User: The target is the HicB-like antitoxin of toxin-antitoxin system domain-containing protein from Lactobacillales, possibly just one domain of it.

Target sequence: MVIYYAVFNFAEDGINVVFPDLDNAATFGENMHEALYMAKDLLAGWLINAEDEKEAFPVPSDHLSIPVAPEDLLIPIEIDLAFYRKKFNSKPIKKTLTIPSYLNDLGNEAKINFSATLTEALKEKLEV

Starting minibinder: MEESKKKLIKILKKLGIDEESIEELVEILEEIVKAKNIKEQIKALKKFYYAFKDALEEKGDPPDVRLDVMFMKDKLHIFVEGNGFKIKLSEDE

Modelled complex:
Amino acid sequence: MVIYYAVFNFAEDGINVVFPDLDNAATFGENMHEALYMAKDLLAGWLINAEDEKEAFPVPSDHLSIPVAPEDLLIPIEIDLAFYRKKFNSKPIKKTLTIPSYLNDLGNEAKINFSATLTEALKEKLEV
Amino acid sequence: MEESKKKLIKILKKLGIDEESIEELVEILEEIVKAKNIKEQIKALKKFYYAFKDALEEKGDPPDVRLDVMFMKDKLHIFVEGNGFKIKLSEDE
Repeated sequence: MVIYYAVFNFAEDGINVVFPDLDNAATFGENMHEALYMAKDLLAGWLINAEDEKEAFPVPSDHLSIPVAPEDLLIPIEIDLAFYRKKFNSKPIKKTLTIPSYLNDLGNEAKINFSATLTEALKEKLEV
Repeated sequence: MEESKKKLIKILKKLGIDEESIEELVEILEEIVKAKNIKEQIKALKKFYYAFKDALEEKGDPPDVRLDVMFMKDKLHIFVEGNGFKIKLSEDE
């Protein structure tokens, strides 16, 4: 687990995200949920790249060391780097499954994307 | 840079986005690369993000994808993530 502070700057068109300790690496999200998602992805991508280039991780600043404007939020972003390395290297696979025929028929009639539905359900169950 | 543009164009065509929208997105990509400070970088990232969403809505049958855009280590990182795939579009690897 690693933690770095991000500065969340609230604008009309969304939330800007900057990591001062990551050489001002930046992203944004349309809302808080998206901003947190993107912050975690950016932190993970930055640190994984540093690991792959055999570079040392930046020393995380504490909250007192990071200047923030009065309207900004300083948000600690914590990630499991091993999980993100697996997530980033993941490739789609085929899995043969059996489902009740009535659900198959109804799903086809409704033009359901079975793979997307399974993926979403798995993400919810695994809390990922 | 030229490899990033080629990759972007290929993916956008696969998503069914029209040529005019593709040209606009490529121009915005160049703005992001030229950004001189964090404020300009974020402004350009947002411009790209919303232009991409507008282009998807225009096609009338948008795929279920998300666009992840970030700037780190003086490079733009763009990912298109859909059901069962995540594709990196940006920068030299």

Expert: Every structure and binding outcome here is predicted by computation, not measured.

User: The first design changes the binder's Glu58 to Lys and Met72 to Tyr. Glu58 has no steady target contact, while Met72, on strand 1, rests against target Leu42, Gly45 and Trp46. Does predicted binding increase, decrease or stay unchanged?

Expert: It increases, making this the baseline. Tyr72 keeps those neighbors, reaches target Asn49 and hydrogen bonds to the Gly45 backbone. Its ring plausibly suits this largely nonpolar patch, though Lys58 could contribute without touching the target.

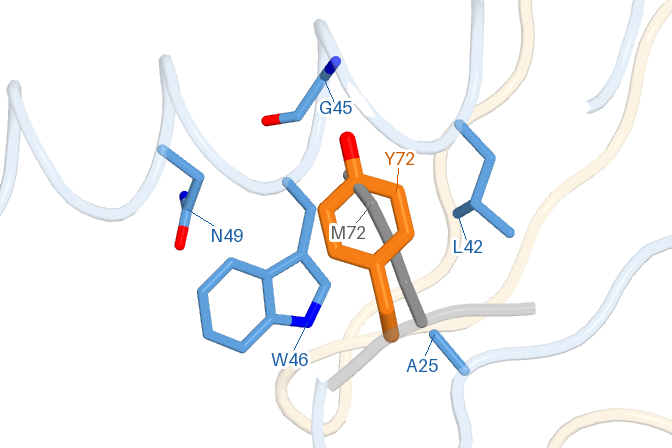
Met72 to Tyr near target Leu42, Gly45 and Trp46, with the old side chain gray, the new one orange and target residues blue. In every panel, a dashed line is a polar contact in that particular model; the text counts only contacts that most of the models share.

User: Next come Tyr72 to His and, on strand 3, Phe85 to Leu. Tyr72 holds that patch, and Phe85 touches target Pro92. Is this likely to hurt?

Expert: Yes, predicted binding falls sharply. The binder shifts, His72 leaves target Leu42 and Gly45 for Ala50 and Glu55, and Leu85 loses contact. Histidine may be too polar here, but either edit could be responsible.

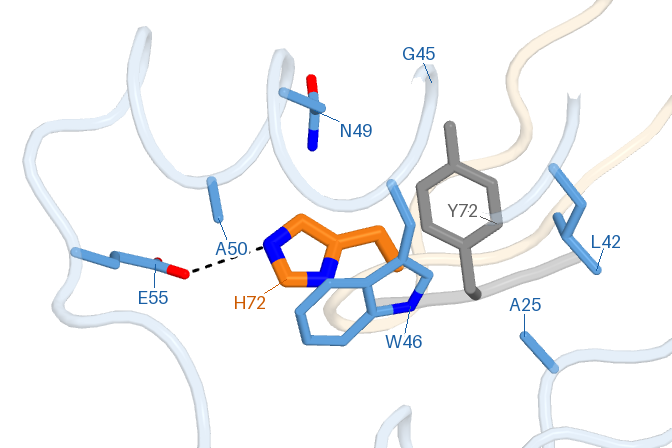
Tyr72 to His, with target Leu42, Trp46, Ala50 and Glu55.

User: On strand 1, take Asp68 to Lys, Met70 to Phe and Phe71 to Leu. Asp68 touches target Met38 near the like-charged Asp41, Met70 contacts Asp41 and Leu42, and Phe71 has no steady partner. Improvement or regression?

Expert: A predicted regression. Lys68 forms a salt bridge with target Asp41, but the binder shifts, Phe70 moves toward Gly45 and Trp46, and Leu71 only grazes Trp46. Binder Tyr72 loses target Leu42, possibly displaced by the new ring.

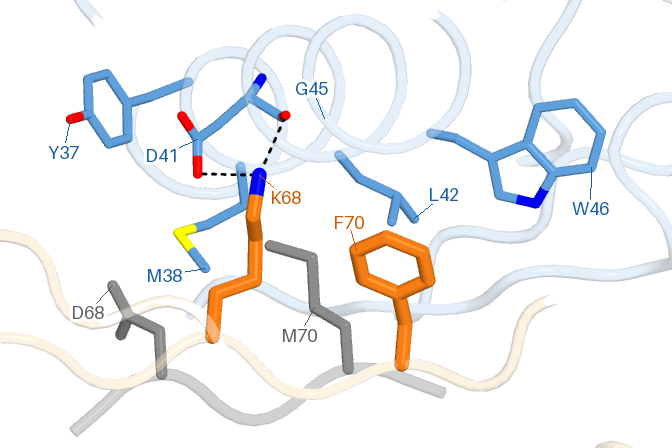
Met70 to Phe and Asp68 to Lys, with target Asp41, Leu42 and Trp46.

User: How would you classify Lys46 to Ile, Asp68 to Trp and Tyr72 to Phe? Lys46, on helix 3, pairs with target Asp13, hydrogen bonds to Asn16 and lies against Phe28. Asp68 touches target Met38, and Tyr72 the Trp46 patch.

Expert: Predicted binding is greatly decreased, with no reliable placement of the binder. Isoleucine cannot make lysine's polar bonds, which is one possible cause among these edits.

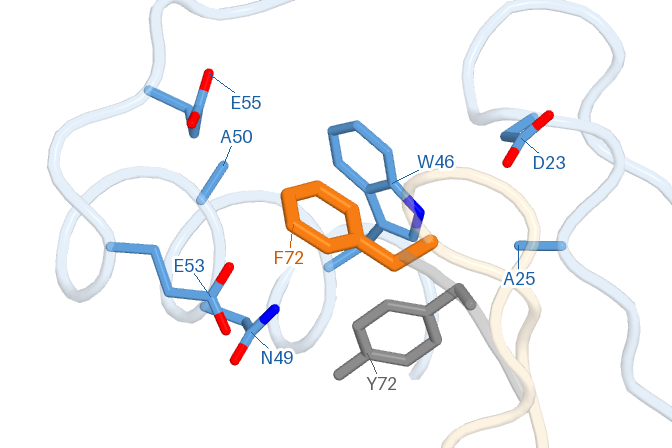
Tyr72 to Phe, with target Trp46, Asn49 and Glu55.

User: Would Lys46 to Arg with Tyr49 to Ile harm the interaction? Lys46 bonds to target Asp13 and Asn16. Tyr49, also on helix 3, leans on target Phe28 and hydrogen bonds to Glu30.

Expert: Yes, severely in the prediction, which finds no convincing arrangement. The positive charge survives, so arginine's shape or the lost bond to target Glu30 may be to blame.

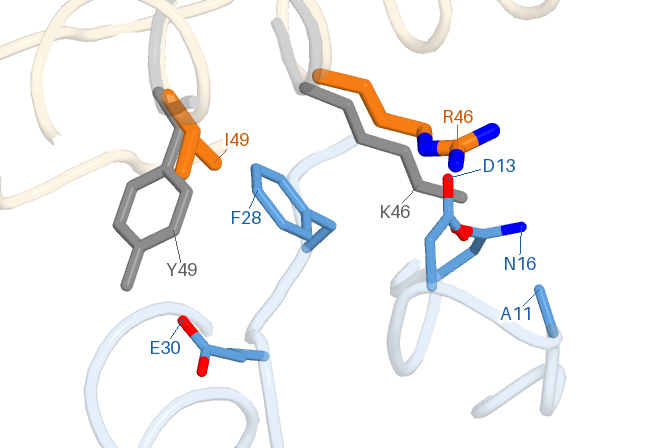
Lys46 to Arg and Tyr49 to Ile, laid onto the earlier pose, with target Asp13, Asn16, Phe28 and Glu30.

User: Consider Tyr49 to Gln, Arg66 to Glu and Glu91 to Met. Tyr49 meets target Phe28 and Glu30. In the binder's loops, Arg66 pairs with target Glu34 and Glu91 has no steady partner. Better or worse than the baseline?

Expert: Much worse as modelled, and the binder's position is uncertain. The charge reversal would set Glu66 against target Glu34, so repulsion is a reasonable suspect.

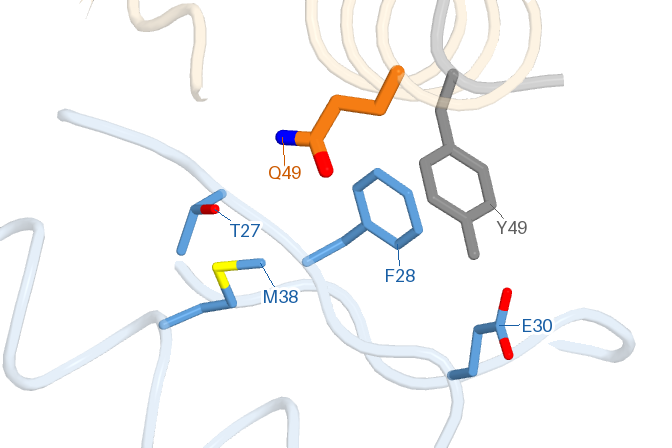
Tyr49 to Gln, with target Phe28, Glu30 and Met38.

User: Which way does binding move with Tyr49 to Trp, Tyr50 to Arg and Lys73 to Tyr? Tyr49 contacts target Phe28 and Glu30, Tyr50 bonds to the Asp13 backbone, and the loop residue Lys73 touches target Trp46 and pairs with Glu55.

Expert: It is predicted to drop steeply. No dependable complex emerges to show why, although tyrosine cannot replace the salt bridge to target Glu55.

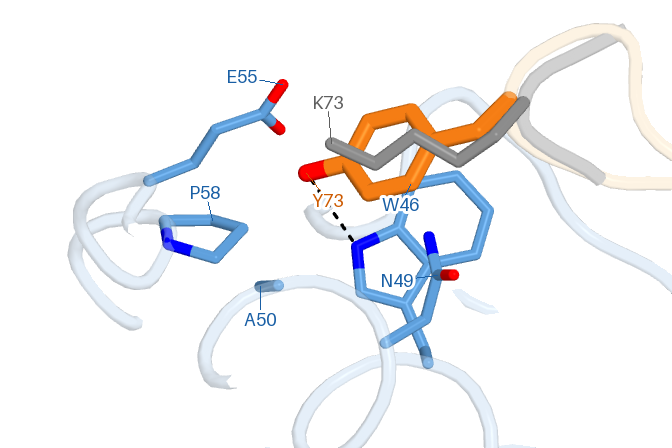
Lys73 to Tyr, with target Trp46, Asn49 and Glu55.

User: On helix 3, are Leu45 to Met, Tyr49 to Lys and Leu56 to Lys likely to hurt? Leu45 and Tyr49 both touch target Phe28, Tyr49 also bonds to Glu30, and Leu56 has no steady contact.

Expert: No, they are predicted to help, and this becomes the baseline. Met45 and Lys49 both stay against target Phe28, and Lys49 forms salt bridges with Glu30 and Glu34, though binder Lys53 loses its own to Glu30. Lysine probably suits this spot by offering a nonpolar stem to the ring and a charged tip to the acids, but the edits share the credit.

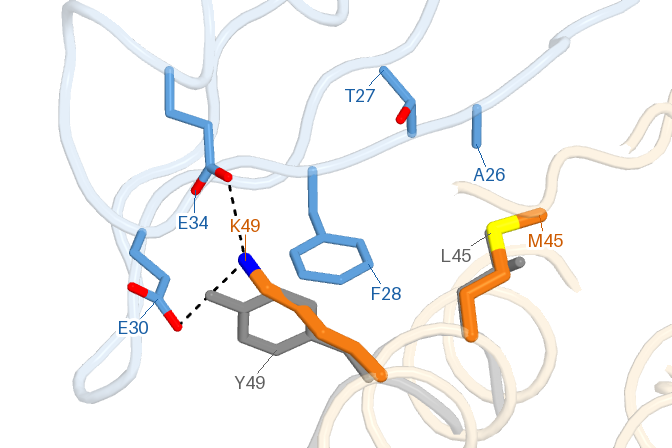
Tyr49 to Lys and Leu45 to Met, with target Phe28, Glu30 and Glu34.

User: Is Met45 to Gln with Tyr72 to Phe and Phe85 to Ile an improvement or a regression? Met45 touches target Phe28, Tyr72 bonds to the backbone at Gly45 and Trp46, and Phe85 meets Pro92.

Expert: Neither; it is predicted to be on par, so the baseline stays. Gln45 keeps target Phe28 and bonds to the Ala26 backbone, while Ile85 contacts Lys91 and Pro92. Phe72 covers the same patch without hydrogen bonds, suggesting that tyrosine's hydroxyl is dispensable.

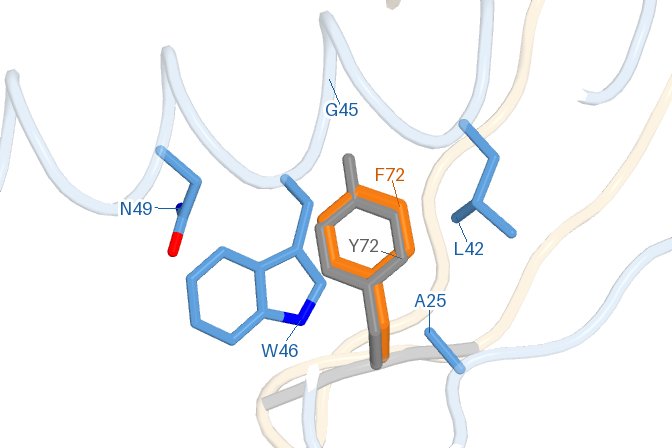
Tyr72 to Phe, with target Leu42, Gly45 and Trp46.

User: Classify Lys49 to Tyr, Tyr72 to Met and Glu81 to Ala. Lys49 pairs with target Glu30 and Glu34, Tyr72 covers Leu42, Gly45 and Trp46, and Glu81, in a loop, bonds to target Tyr37.

Expert: Predicted binding is about unchanged, and the baseline is kept. Tyr49 retains only target Phe28, Met72 slides toward Ala50 and Glu55, and Ala81 loses contact. The binder shifts and its Arg66 pairs with target Asp41, perhaps compensating. Neither Lys49 nor Tyr72 appears essential.

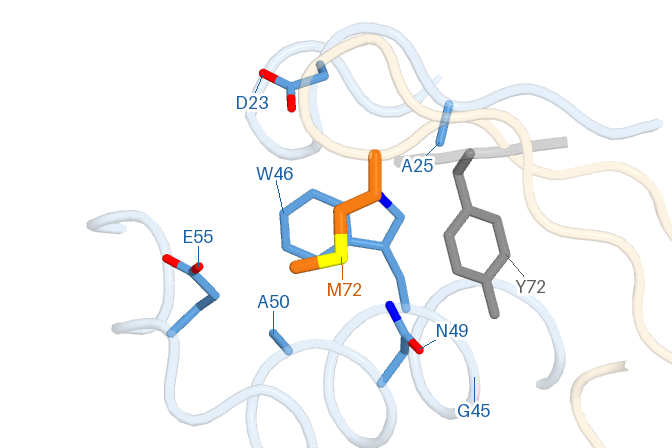
Tyr72 to Met, with target Trp46, Asn49, Ala50 and Glu55.

User: Would Ile38 to Leu, Val69 to Leu and Gly84 to Ser weaken binding? Ile38, on helix 3, touches target Val18 and Asn24. Val69, on strand 1, has no steady partner, and Gly84, on strand 3, brushes target Ser90, Pro92 and Thr119.

Expert: No, predicted binding improves, giving a new baseline. The binder shifts so that Leu38 sits against target Val18 and Ala26, while Leu69 reaches Phe28 and makes a backbone hydrogen bond to Thr27. Ser84 has no steady contact. A closer nonpolar fit along the target's strands is a likely reason, though no edit is isolated.

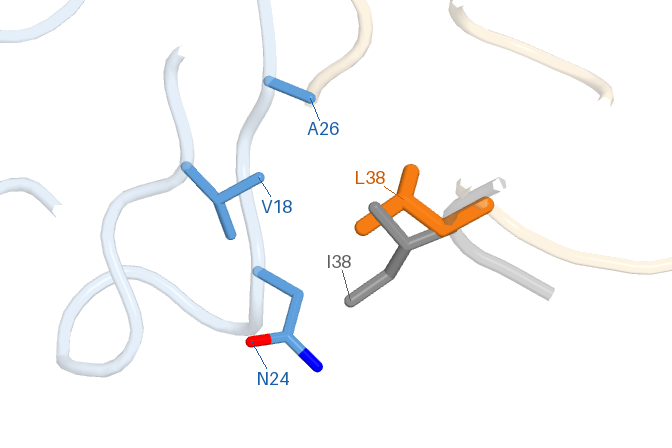
Ile38 to Leu, with target Val18, Asn24 and Ala26.

User: How do Pro63 to Ser and Phe71 to Leu compare with that baseline? Pro63 is in a loop without steady contact, and Phe71 now pairs backbone to backbone with target Ala26.

Expert: They are modelled as roughly equal to it and are not carried forward. Ser63 grazes target Asn113, and Leu71 keeps the backbone bond while resting against Ala26. That bond needs no particular side chain, which may explain the tolerance.

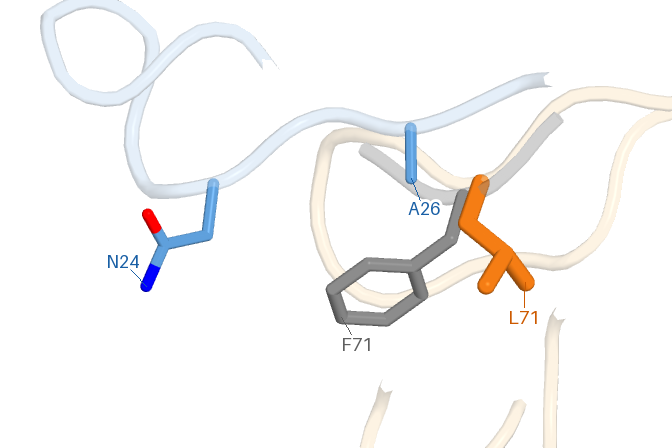
Phe71 to Leu, with target Asn24 and Ala26.

User: Take Pro63 to Ser, Asp64 to Gly and Leu89 to Phe, all at loop positions without steady target contact. Is binding increased, decreased or unchanged?

Expert: Greatly decreased, by prediction. Ser63 and Gly64 merely skim the target around Ala116, and Phe89 finds no partner. Elsewhere, binder Leu38 loses target Ala26 and binder Lys73 loses target Asn49. The local contacts don't explain this, though glycine might loosen the loop.

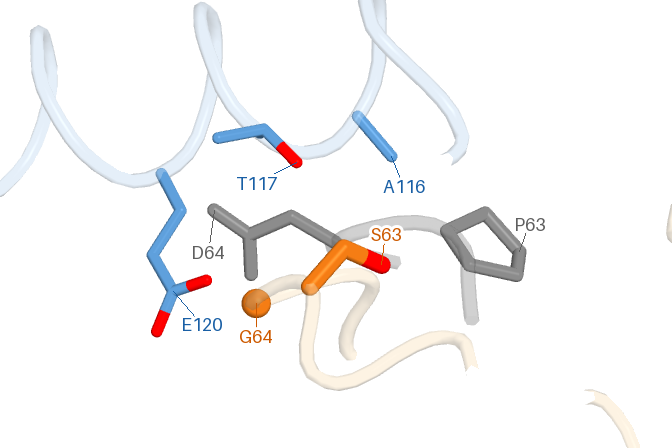
Asp64 to Gly and Pro63 to Ser, with the old binder laid onto the new pose, near target Ala116, Thr117 and Glu120.

User: Are Lys43 to Arg and Met70 to Phe likely to do harm? Lys43, on helix 3, brushes target Asp13, while Met70 nestles among Thr27, Met38, Asp41 and Leu42.

Expert: Yes, the predicted loss is large. Arg43 has no steady contact, Phe70 touches only target Leu42 and Gly45, and helix 3 loses contacts with Ala26 and Phe28. Both designs with Phe70 shift and fare worse, suggesting that a rigid ring fits poorly where flexible methionine sits.

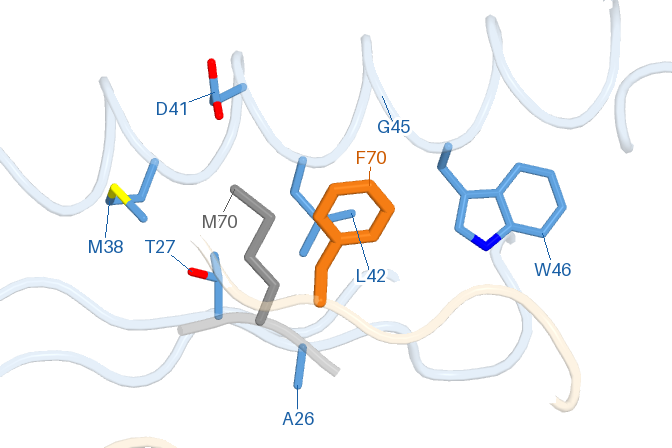
Met70 to Phe, with target Thr27, Met38, Asp41 and Leu42.

User: Do Lys46 to Arg, Arg66 to Lys and Tyr72 to Lys make an improvement or a regression? Lys46 bonds to target Asp13 and Asn16, Arg66 pairs with Glu34, and Tyr72 lies against Ala25, Leu42 and Trp46.

Expert: A large predicted regression. Arg46 keeps the polar bonds, but Lys66 loses target Glu34, and Lys72 abandons Ala25 and Leu42 for Asn49 and Glu55. The binder shifts, perhaps because the charged Lys72 avoids the nonpolar patch.

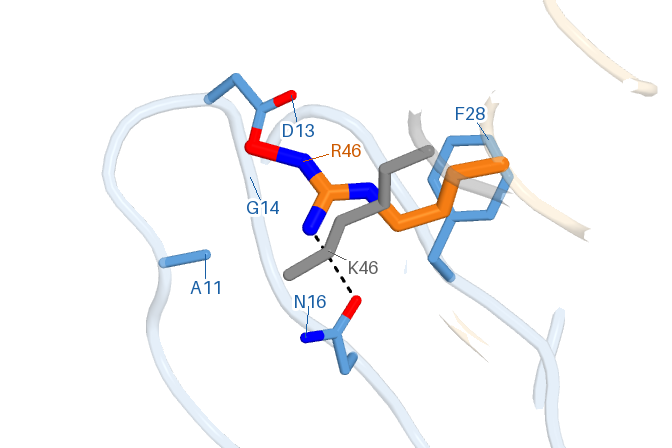
Lys46 to Arg, with target Asp13, Asn16 and Phe28.

User: What is the effect of Lys46 to Met and Lys49 to Ile? Both lysines flank target Phe28, with Lys46 paired to Asp13 and Lys49 to Glu34.

Expert: A steep decrease in predicted binding, with no trustworthy placement. Nonpolar side chains could still cover the ring, but would probably leave the surrounding acids without partners.

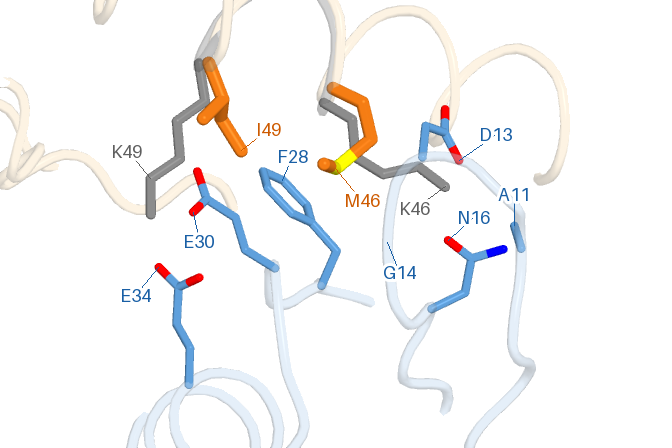
Lys46 to Met and Lys49 to Ile, laid onto the earlier pose, with target Asp13, Phe28 and Glu34.

User: Would Arg66 to Gly, Phe71 to Leu and Tyr72 to Glu hurt? Arg66 contacts target Glu34 and Tyr37, Phe71 bonds to the Ala26 backbone, and Tyr72 covers Ala25, Leu42 and Trp46.

Expert: Yes, predicted binding weakens. Gly66 loses contact, and Glu72 puts a charge against target Leu42 and Trp46. Leu71 keeps its backbone bond and was tolerated alongside Ser63, so the other edits are likelier causes.

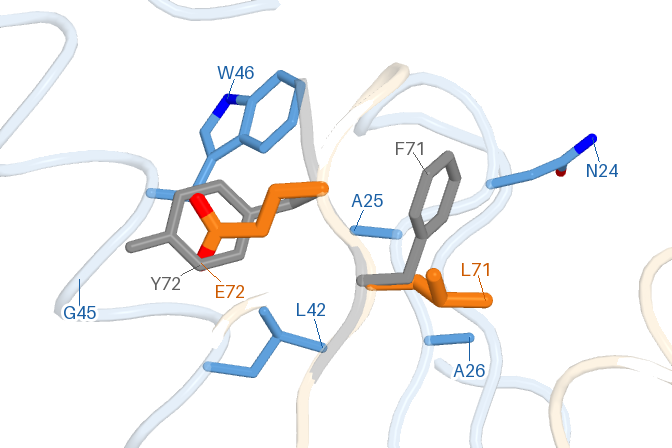
Tyr72 to Glu and Phe71 to Leu, with target Ala26, Leu42 and Trp46.

User: Are Leu38 to Phe, Lys46 to Ser and Tyr72 to Ile better or worse than the baseline? Leu38 touches target Val18 and Ala26, Lys46 bonds to Asp13 and Asn16, and Tyr72 covers Ala25, Leu42 and Trp46.

Expert: Far worse, as predicted. Phe38 keeps the same neighbors, but Ile72 loses target Ala25. Ser46 hydrogen bonds to Asp13, yet lacks the charge for a salt bridge and misses Asn16, which plausibly contributes.

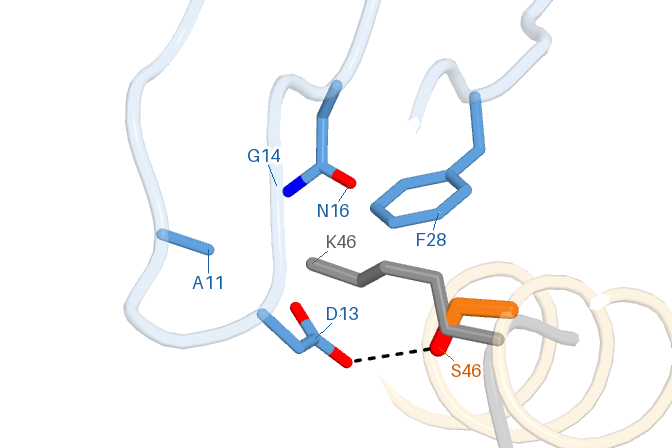
Lys46 to Ser, with target Asp13, Asn16 and Phe28.

User: Classify Ile42 to Val, Lys46 to Ile and Tyr72 to Val. Ile42, on helix 3, touches target Asn16, Ala26 and Phe28. Lys46 bonds to Asp13 and Asn16, and Tyr72 covers Ala25, Leu42 and Trp46.

Expert: Predicted binding decreases, and the binder docks differently. Val42 meets target Thr27 and Phe28, Ile46 only grazes Met38, and Val72 lies by Asp23, Ala25 and Trp46. Losing lysine's bonds while shrinking nonpolar side chains may remove what holds the binder in register.

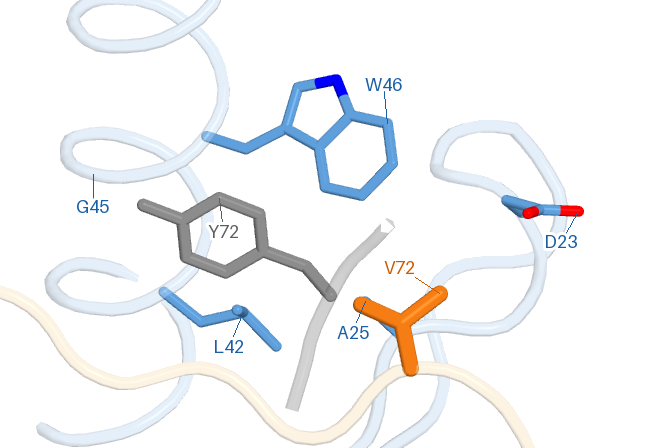
Tyr72 to Val, with target Asp23, Ala25 and Trp46.

User: Which design is best overall?

Expert: The baseline that introduces Leu38, Leu69 and Ser84, and also carries Met45, Lys49, Lys56, Lys58 and Tyr72. It is predicted to bind far better than the start, with a confidently modelled interface.

Final sequence: MEESKKKLIKILKKLGIDEESIEELVEILEEIVKAKNLKEQIKAMKKFKYAFKDAKEKKGDPPDVRLDLMFYKDKLHIFVEGNSFKIKLSEDE

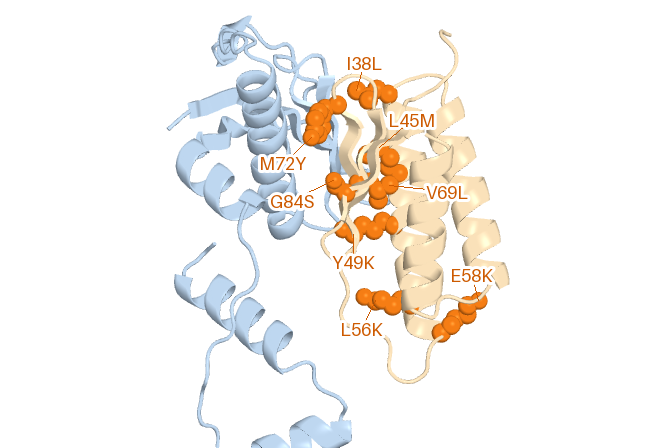
The whole final complex, with the target pale blue, the binder pale orange and side chains that differ from the start as orange spheres.

User: What does this target want from a binder?

Expert: The predictions favor a nonpolar center edged with positive charge, though edits always come in groups, so individual roles are inferred.

Binder Leu38, Ile42, Met45 and Leu69 cover target Val18, Ala26 and Phe28, with glutamine tolerated at position 45. The backbones of binder residues 69 and 71 bond to target Thr27 and Ala26. Binder position 70 favors flexible methionine against target Met38 and Leu42, while position 72 takes tyrosine, phenylalanine or methionine beside target Trp46.

Around the edge, binder Lys46 pairs with target Asp13 and bonds to Asn16, and every design replacing it fares worse. Binder Tyr50 also contacts target Asp13. Binder Lys49 and Arg66 meet target Glu34, binder Lys53 meets Glu30, and binder Lys73 meets Glu55, though tyrosine also serves at position 49.

The predictions disfavor designs that replace binder Lys46 or Arg66, put phenylalanine at position 70, or put a charged residue, histidine or a short branched side chain at position 72. They also caution against assuming that loops without target contacts are free to change.